The starting design is a 63-residue minibinder that lays its first two helices against a helical face of a bacterial rubrerythrin diiron-binding domain-containing protein.

Target: MDIYEFAMQMEKDGENYYRDLAQKVDNKGLKNILSFLADAEVKHHDILKKMKDNEKTQLSETKILSDVKNVFEKMKEENDTSGADTSQIELYKDALEIEKKNHEFFLEKAEEVEDQAQKEILLKLADEEESHCTILENIINFVSQPDSWLEDAEWYHLEGN

Starting binder: ETRLQLLMRILRRGGSNSWAETALGYVEAYLEQVADRDDEEARRIRAEAEELAELAERVRAAQ

Predicted complex (target, then binder):
């Protein structure tokens, strides 16, 4: 299995994981965020497929961090802490560790490829996996302390910080 | 922690058939990666992949 086939499998598995999580969550805002993550994995899979087939492609600037921030802002306005509890926190932590491994994979493979255009796309994919880690950290904080977290409004680096 | 070790921890926590199938896909990929190697790292990867495969098959059989 070459690196692009391995990476495509990683992204497909990530999509399935997030879709399954979204079905288990009772909070509409969290369902939306998990769906955004799943959709991002589909985009990543499609980009990797094009790279494998030597089709010209590029990763457009992502809006996922701002989209997630907007969801949390709406939750704050509505004081929506529904379904926020620790019963599924380990599932979010597992997703975070998976994203950390995917981030490391893309950085490692970016160092290995010789084609500069492919290297740049792999580095952008690594950046997006890091953004997914940031999103998951915010979800973990929310479900751990939902009232305190919404009042604080210091949502960890959702504008790419 | 390696990706194989992470997958084993996830499955031991109560993994699903879907996640067991995912784990078996990674087992196949890692075994192929080290198929022609016999260094200490390759032997460790092979041992971990075989352990993960046994765990994943038990999860599938229990469903």
């Amino acid at each position: 299995m070459d690196i692009y086939e391995f990476a495509m499998q990683m992204e497909k598995d990530g999509e399935n994981y997030y879709r399954d999580l979204a079905q288990k969550v009772d909070n509409k805002g969290l369902k939306n965020i998990l769906s955004f993550l799943a959709d991002a994995e589909v985009k990543h899979h499609d980009i990797l497929k094009k790279m494998k087939d030597n089709e010209k492609t590029q990763l457009s600037e992502t809006k996922i961090l701002s989209d997630v921030k907007n969801v949390f802002e709406k939750m704050k306005e509505e004081n929506d802490t529904s379904g926020a509890d620790t019963s599924q926190i380990e599932l979010y932590k597992d997703a975070l560790e998976i994203e950390k491994k995917n981030h490391e994979f893309f950085l490692e493979k970016a160092e290995e490829v010789e084609d500069q255009a492919q290297k740049e796309i792999l580095l952008k994919l690594a950046d997006e996996e890091e953004s997914h880690c940031t999103i998951l950290e915010n979800i973990i904080n929310f479900v751990s302390q939902p009232d305190s977290w919404l009042e604080d409004a210091e949502w960890y680096h959702l504008e790419g910080n | 922690e390696t990706r194989l070790q992470l997958l084993m921890r996830i499955l031991r926590r109560g993994g699903s058939n879907s996640w067991a199938e995912t784990a078996l896909g990674y087992v196949e990929a890692y075994l192929e990666q080290v198929a022609d190697r016999d260094d200490e790292e390759a032997r460790r990867i092979r041992a971990e992949a075989e352990e993960l495969a046994e765990l994943a098959e038990r999860v599938r059989a229990a469903q």

Binder helix 1 runs along the target's E90, D94, E97, I98 and K101, while helix 2 covers the target's M1, F6, M10, D13 and Y17. Every structure and effect on binding here is computed, a judgment drawn from a modelled interface with no measurement behind it. Each variant is built on the working design, the best so far, and compared with it.

## Variant 1: T2V

Binder T2, in the opening loop, only grazes target K101. Is T2V an upgrade for binding?

Prediction: No, it is a downgrade. The model cannot place this binder with confidence, a result that so marginal a contact does not explain.

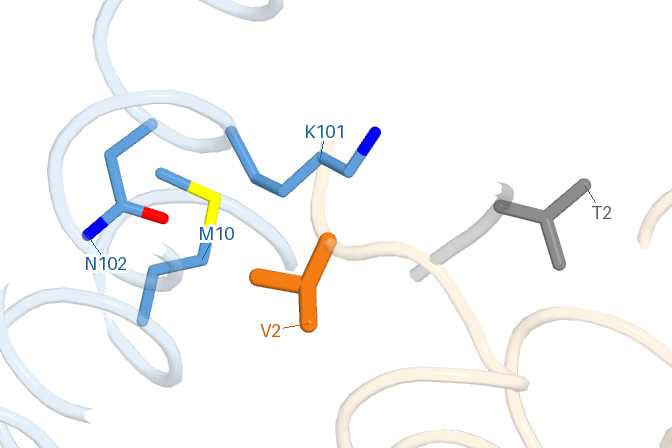
T2V laid onto the earlier pose near target M10, K101 and N102, with the old side chain gray, the new one orange and target residues blue. In every panel, a dashed line is a polar contact in that particular model; only those that persist from model to model count as bonds in the text.

## Variant 2: L6Y

Binder L6, on helix 1, rests against target E97 and I98. How does L6Y change affinity?

Prediction: It probably lowers it. No reliable pose emerges. Tyrosine's long, polar-tipped ring may fit poorly where leucine sits.

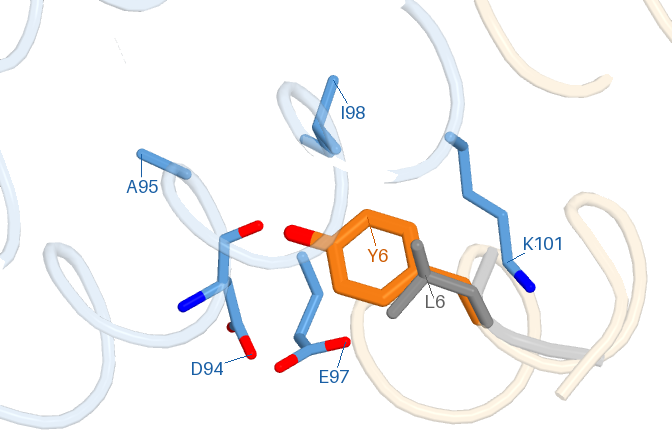
L6Y laid onto the earlier pose beside target D94, E97, I98 and K101.

## Variant 3: R9F

Binder R9, on helix 1, forms a salt bridge with target D94. Does the R9F variant gain or lose affinity?

Prediction: It loses affinity, and its placement is uncertain. Phenylalanine offers aspartate no charge to pair with, a likely cause.

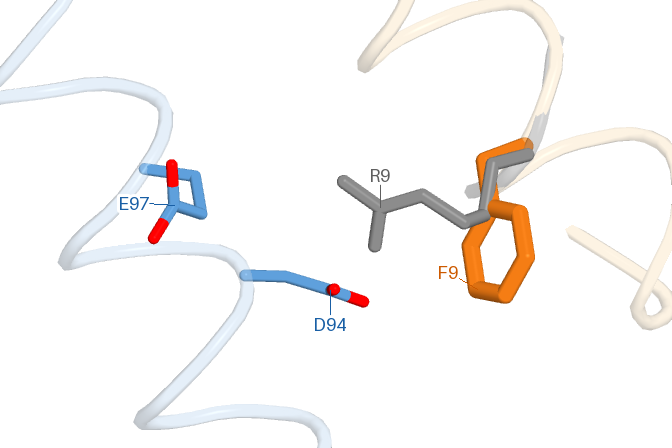
R9F laid onto the earlier pose beside target D94 and E97.

## Variant 4: R3F+I10N

On helix 1, binder R3 touches target M10 and K101 and hydrogen-bonds to N102 and the K101 backbone. Binder I10 lies against target D94 and I98. Does R3F+I10N improve on the working design?

Prediction: No, it is a step down, with no dependable pose. Polar asparagine may be ill suited to target I98, but the two substitutions cannot be separated here.

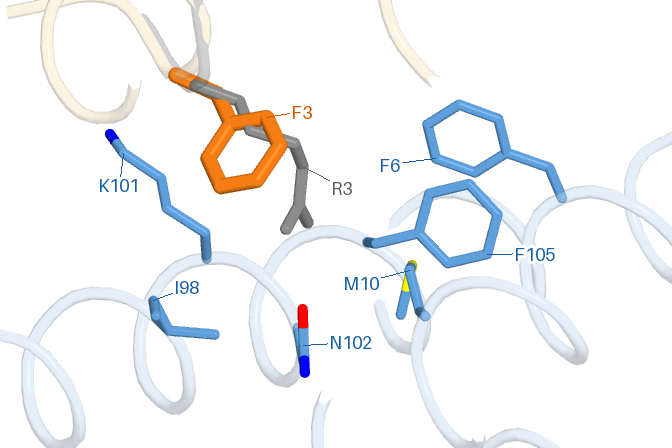
R3F laid onto the earlier pose near target F6, M10, K101 and N102.

## Variant 5: G25Y+Y26K

On helix 2, binder G25 has no lasting contact, while Y26 covers target F6 and M10 and hydrogen-bonds to D13. What does G25Y+Y26K do to affinity?

Prediction: It probably reduces it. The model settles on no clear arrangement. Taking the ring at 26 off a hydrophobic patch is a plausible cause, though either substitution could contribute.

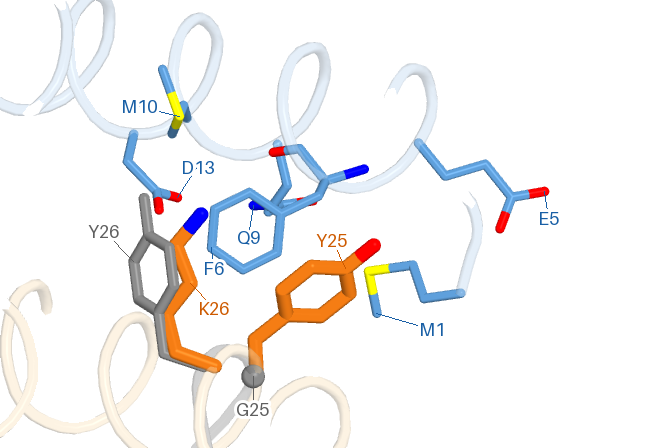
G25Y+Y26K with target M1, F6, Q9, M10 and D13.

## Variant 6: G25F

Binder G25 has no side chain to reach the target. With G25F alone, is affinity gained or lost?

Prediction: It is gained, by a large margin. F25 packs against target M1, F6 and Q9, and binder Y26 adds contact with target Q9 and a hydrogen bond to the M10 backbone. The ring probably buries surface that glycine leaves open, and may also steady the helix. G25F joins the working design.

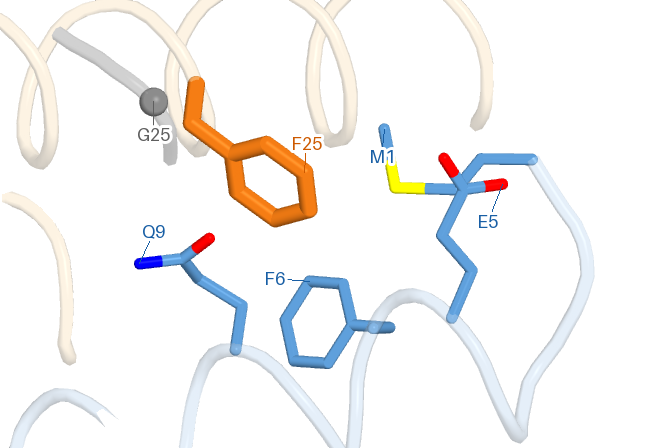
G25F with target M1, E5, F6 and Q9.

## Variant 7: T2S+R3F

Binder T2 brushes target K101, and R3 holds its contacts with target M10, K101 and N102. Is T2S+R3F an upgrade?

Prediction: No, it is a downgrade. S2 remains peripheral, and F3 touches only target K101. Here the ring seems to give up arginine's hydrogen bonds for little packing in return, though serine's share is unknown.

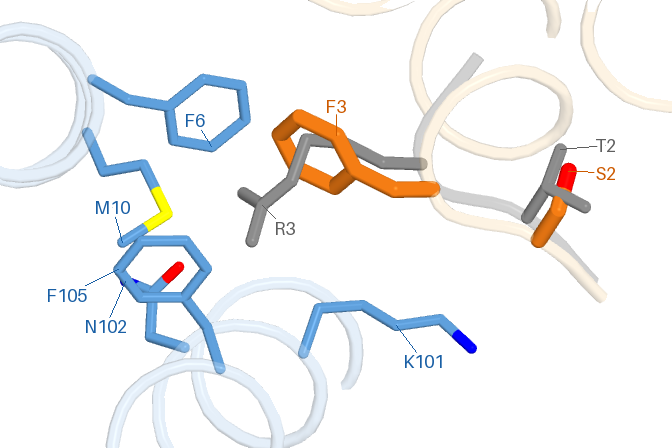
T2S+R3F with target F6, M10, K101 and N102.

## Variant 8: N17P+T22S

On helix 2, binder N17 makes no steady contact, and T22 now only skims target Q9 and D13. How does N17P+T22S affect affinity?

Prediction: It probably raises it. S22 hydrogen-bonds to both Q9 and D13 of the target, and binder R3 reaches target F6. Serine may aim its hydroxyl more freely, while P17, still out of contact, may stabilize the start of the helix. Neither is tested alone, and both carry forward.

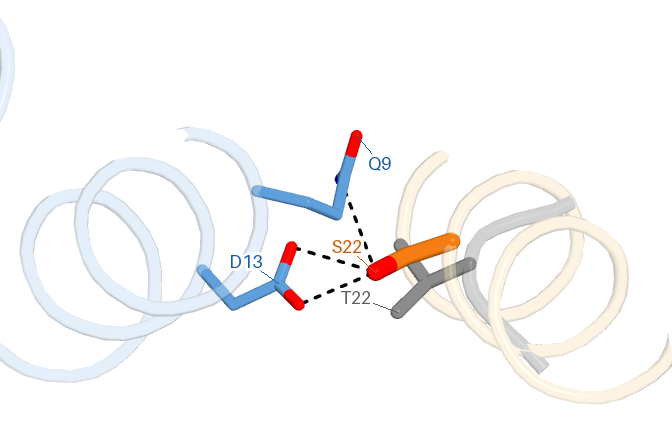
T22S with target Q9 and D13.

## Variant 9: R3F+I10V

Binder R3 now touches target F6, M10 and K101 and retains its hydrogen bonds. Binder I10 still meets target D94 and I98. Does R3F+I10V gain or lose affinity?

Prediction: It gains affinity. F3 packs against target F6 and K101, while V10 touches only D94. Binder R13 picks up contact with target E90, and Y26 bonds to the target's Q9 backbone. Since R3F also appears in two losing variants, its value likely depends on its surroundings. Both substitutions stay.

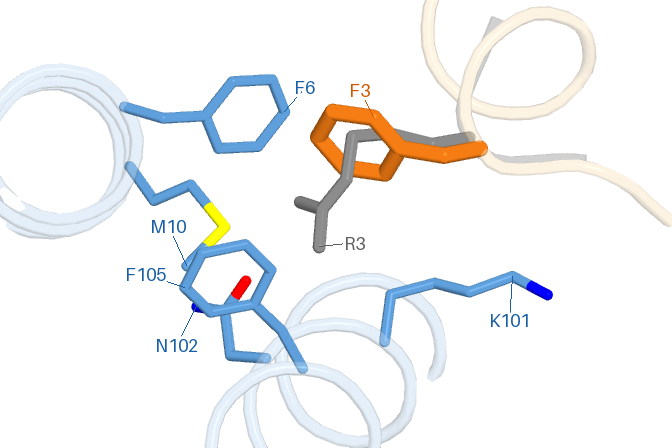
R3F with target F6, M10, K101 and F105.

## Variant 10: Y30F

Binder Y30, on helix 2, leans on target F6. Is Y30F an upgrade?

Prediction: No, it is a sideways move. F30 keeps that contact, and binder E32 adds packing against target M1. The hydroxyl appears dispensable, but the working design retains Y30.

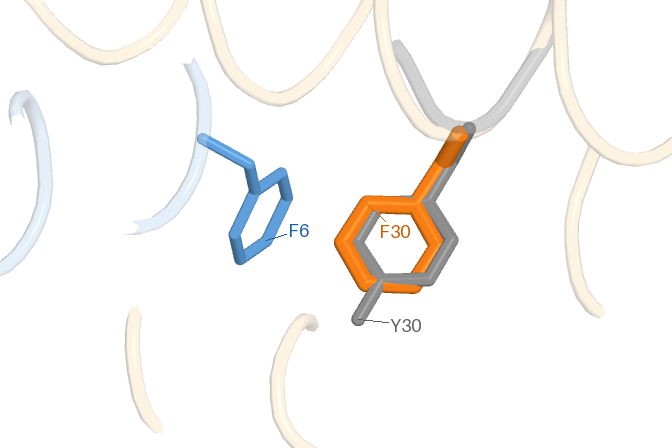
Y30F with target F6.

## Variant 11: E1S+L6F

Binder E1 sits near the like-charged target E97 and makes a backbone hydrogen bond with K101. Binder L6 contacts target E97 and I98. How does E1S+L6F change affinity?

Prediction: It probably lowers it. S1 loses touch with the target, and the new phenylalanine meets target Y17, D94 and I98. Binder T2 and F3 gain contacts, but Y26 leaves target M10 and R13 stops packing on E90. As with L6Y, a ring may be too bulky here, though E1S could also matter.

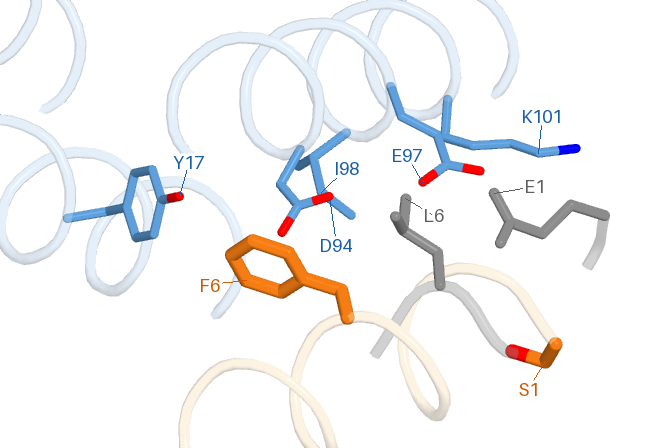
E1S+L6F with target Y17, D94, E97, I98 and K101.

## Variant 12: E1Q+S22I

Binder E1 lies by target E97 and K101, and S22 hydrogen-bonds to target Q9 and D13. Does E1Q+S22I gain or lose affinity?

Prediction: It loses a great deal, and no trustworthy pose remains. Isoleucine brings bulk and no hydroxyl to a polar spot, a likely problem, although E1Q is not ruled out.

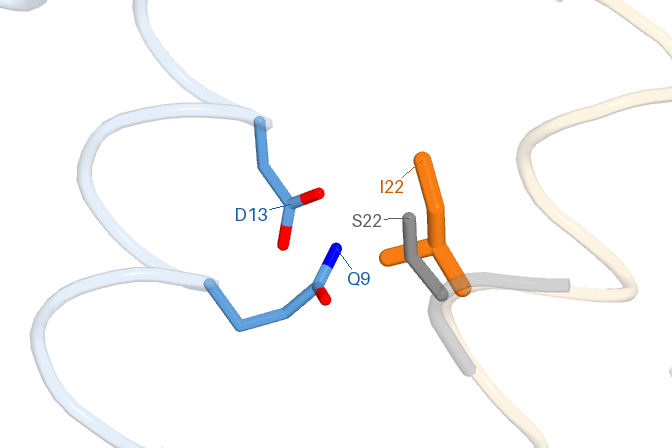
S22I with target Q9 and D13.

## Variant 13: L6E

Binder L6 still sits against target E97 and I98. Is L6E an upgrade for binding?

Prediction: No, it is a downgrade. The glutamate keeps both contacts and reaches target K101, but brings its negative charge close to E97. Repulsion there probably outweighs binder E1 moving away from the same residue.

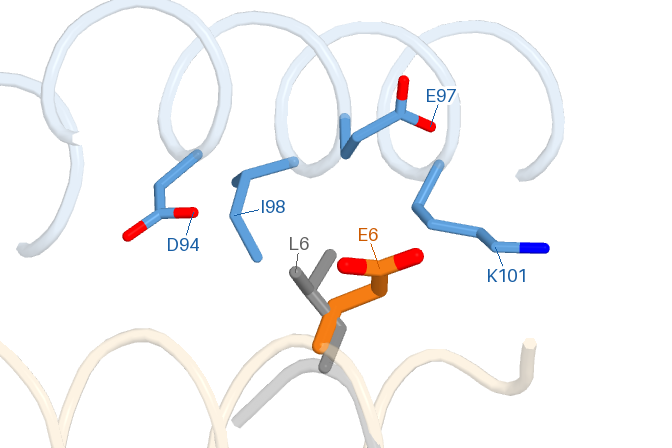
L6E with target D94, E97, I98 and K101.

## Variant 14: R13K+Y26A

Binder R13, on helix 1, lies along target E90, L91 and D94, forming a salt bridge with D94. Binder Y26 spans target F6, Q9 and M10 and hydrogen-bonds to D13 and the nearby backbone. What does R13K+Y26A do to affinity?

Prediction: It probably lowers it. K13 pairs with target E90 and D94, but A26 reaches only F6, and binder R9 loses its salt bridge. With positive charge preserved at 13, the missing tyrosine is the likelier cause.

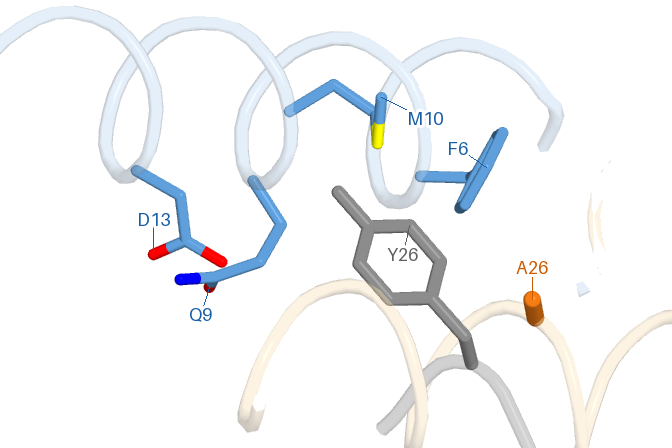
Y26A with target F6, Q9, M10 and D13.

## Variant 15: Y26I

Binder Y26 combines packing on target F6, Q9 and M10 with hydrogen bonds to D13 and the backbone. Does Y26I gain or lose affinity?

Prediction: It loses heavily, leaving no convincing pose. This lone substitution suggests that hydrophobicity is not enough without tyrosine's reach, flat ring and hydroxyl.

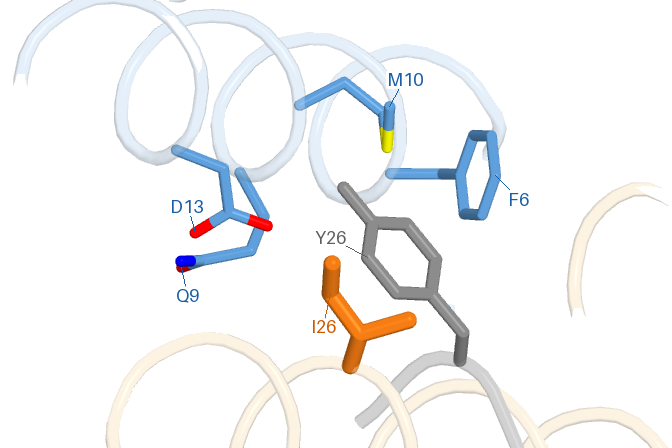
Y26I with target F6, Q9, M10 and D13.

## Variant 16: L7R+S18Y

Neither binder L7, on helix 1, nor S18, on helix 2, touches the target consistently. Is L7R+S18Y an upgrade?

Prediction: Yes, it is. R7 forms a salt bridge with target D13. Y18 packs against target D13 and N16 and hydrogen-bonds to D13 and the backbone of K12 and D13. Binder W19 also reaches target N16. Surrounding the aspartate with partners probably outweighs minor losses at binder R13 and Y26. The pair shares the credit and is kept.

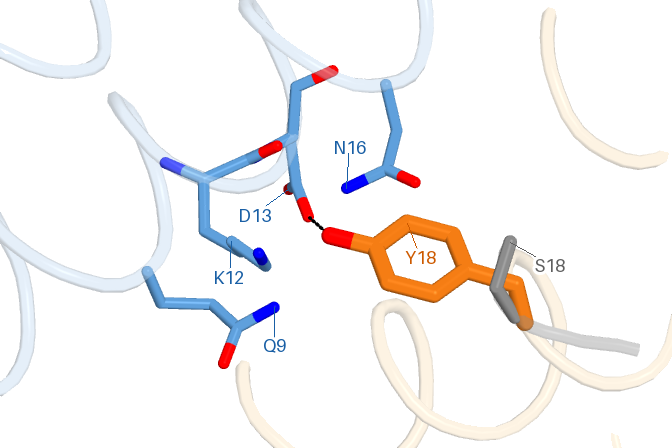
S18Y with target Q9, K12, D13 and N16.

## Variant 17: F3W+Y26L

Binder F3 now contacts target F6, M10 and K101, while Y26 covers target F6, Q9, M10 and D13 and hydrogen-bonds to the last two. How does F3W+Y26L change affinity?

Prediction: It probably lowers it sharply. W3 loses target F6, and L26 touches nothing but F6. Binder R7 and Y18 also lose their bonds to target D13. Tyrosine may organize that whole cluster, though tryptophan could share the blame.

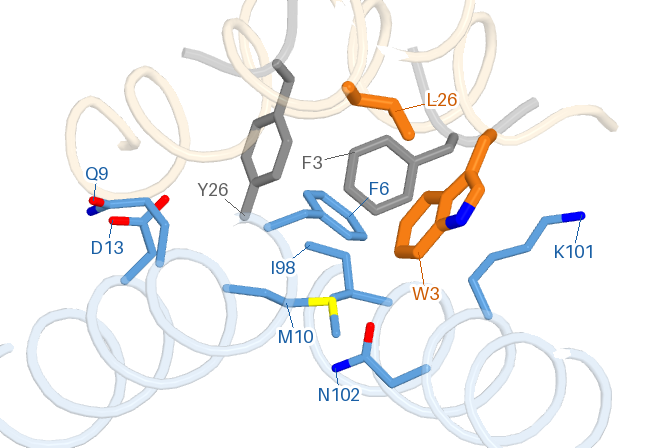
F3W+Y26L with target F6, Q9, M10, D13 and K101.

## What this target wants

The best design is variant 16, carrying R3F+L7R+I10V+N17P+S18Y+T22S+G25F. It is predicted to bind far better than the start, with a confidently modelled interface.

Final binder: ETFLQLRMRVLRRGGSPYWAESALFYVEAYLEQVADRDDEEARRIRAEAEELAELAERVRAAQ

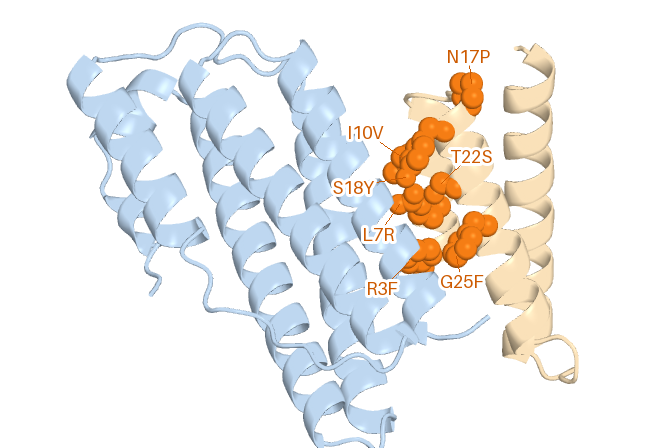
The final complex, with the target pale blue, the binder pale orange and side chains that differ from the start as orange spheres.

The predictions favor aromatic cover over the target's M1, F6 and M10: phenylalanine at binder 25, tyrosine at 26, and either ring at 30. Phenylalanine at 3 is favored only alongside valine at 10. Around target D13, they favor a positive charge and hydroxyls, supplied by binder R7, Y18, S22 and Y26. Along helix 1, they favor leucine at 6 against target I98, and positive side chains at 9 and 13 facing D94.

They argue against replacing binder Y26, removing the charge at 9, or putting a ring or an acid at 6. Valine at 2 also fares poorly and, on the weaker evidence of paired substitutions, so do asparagine at 10 and isoleucine at 22.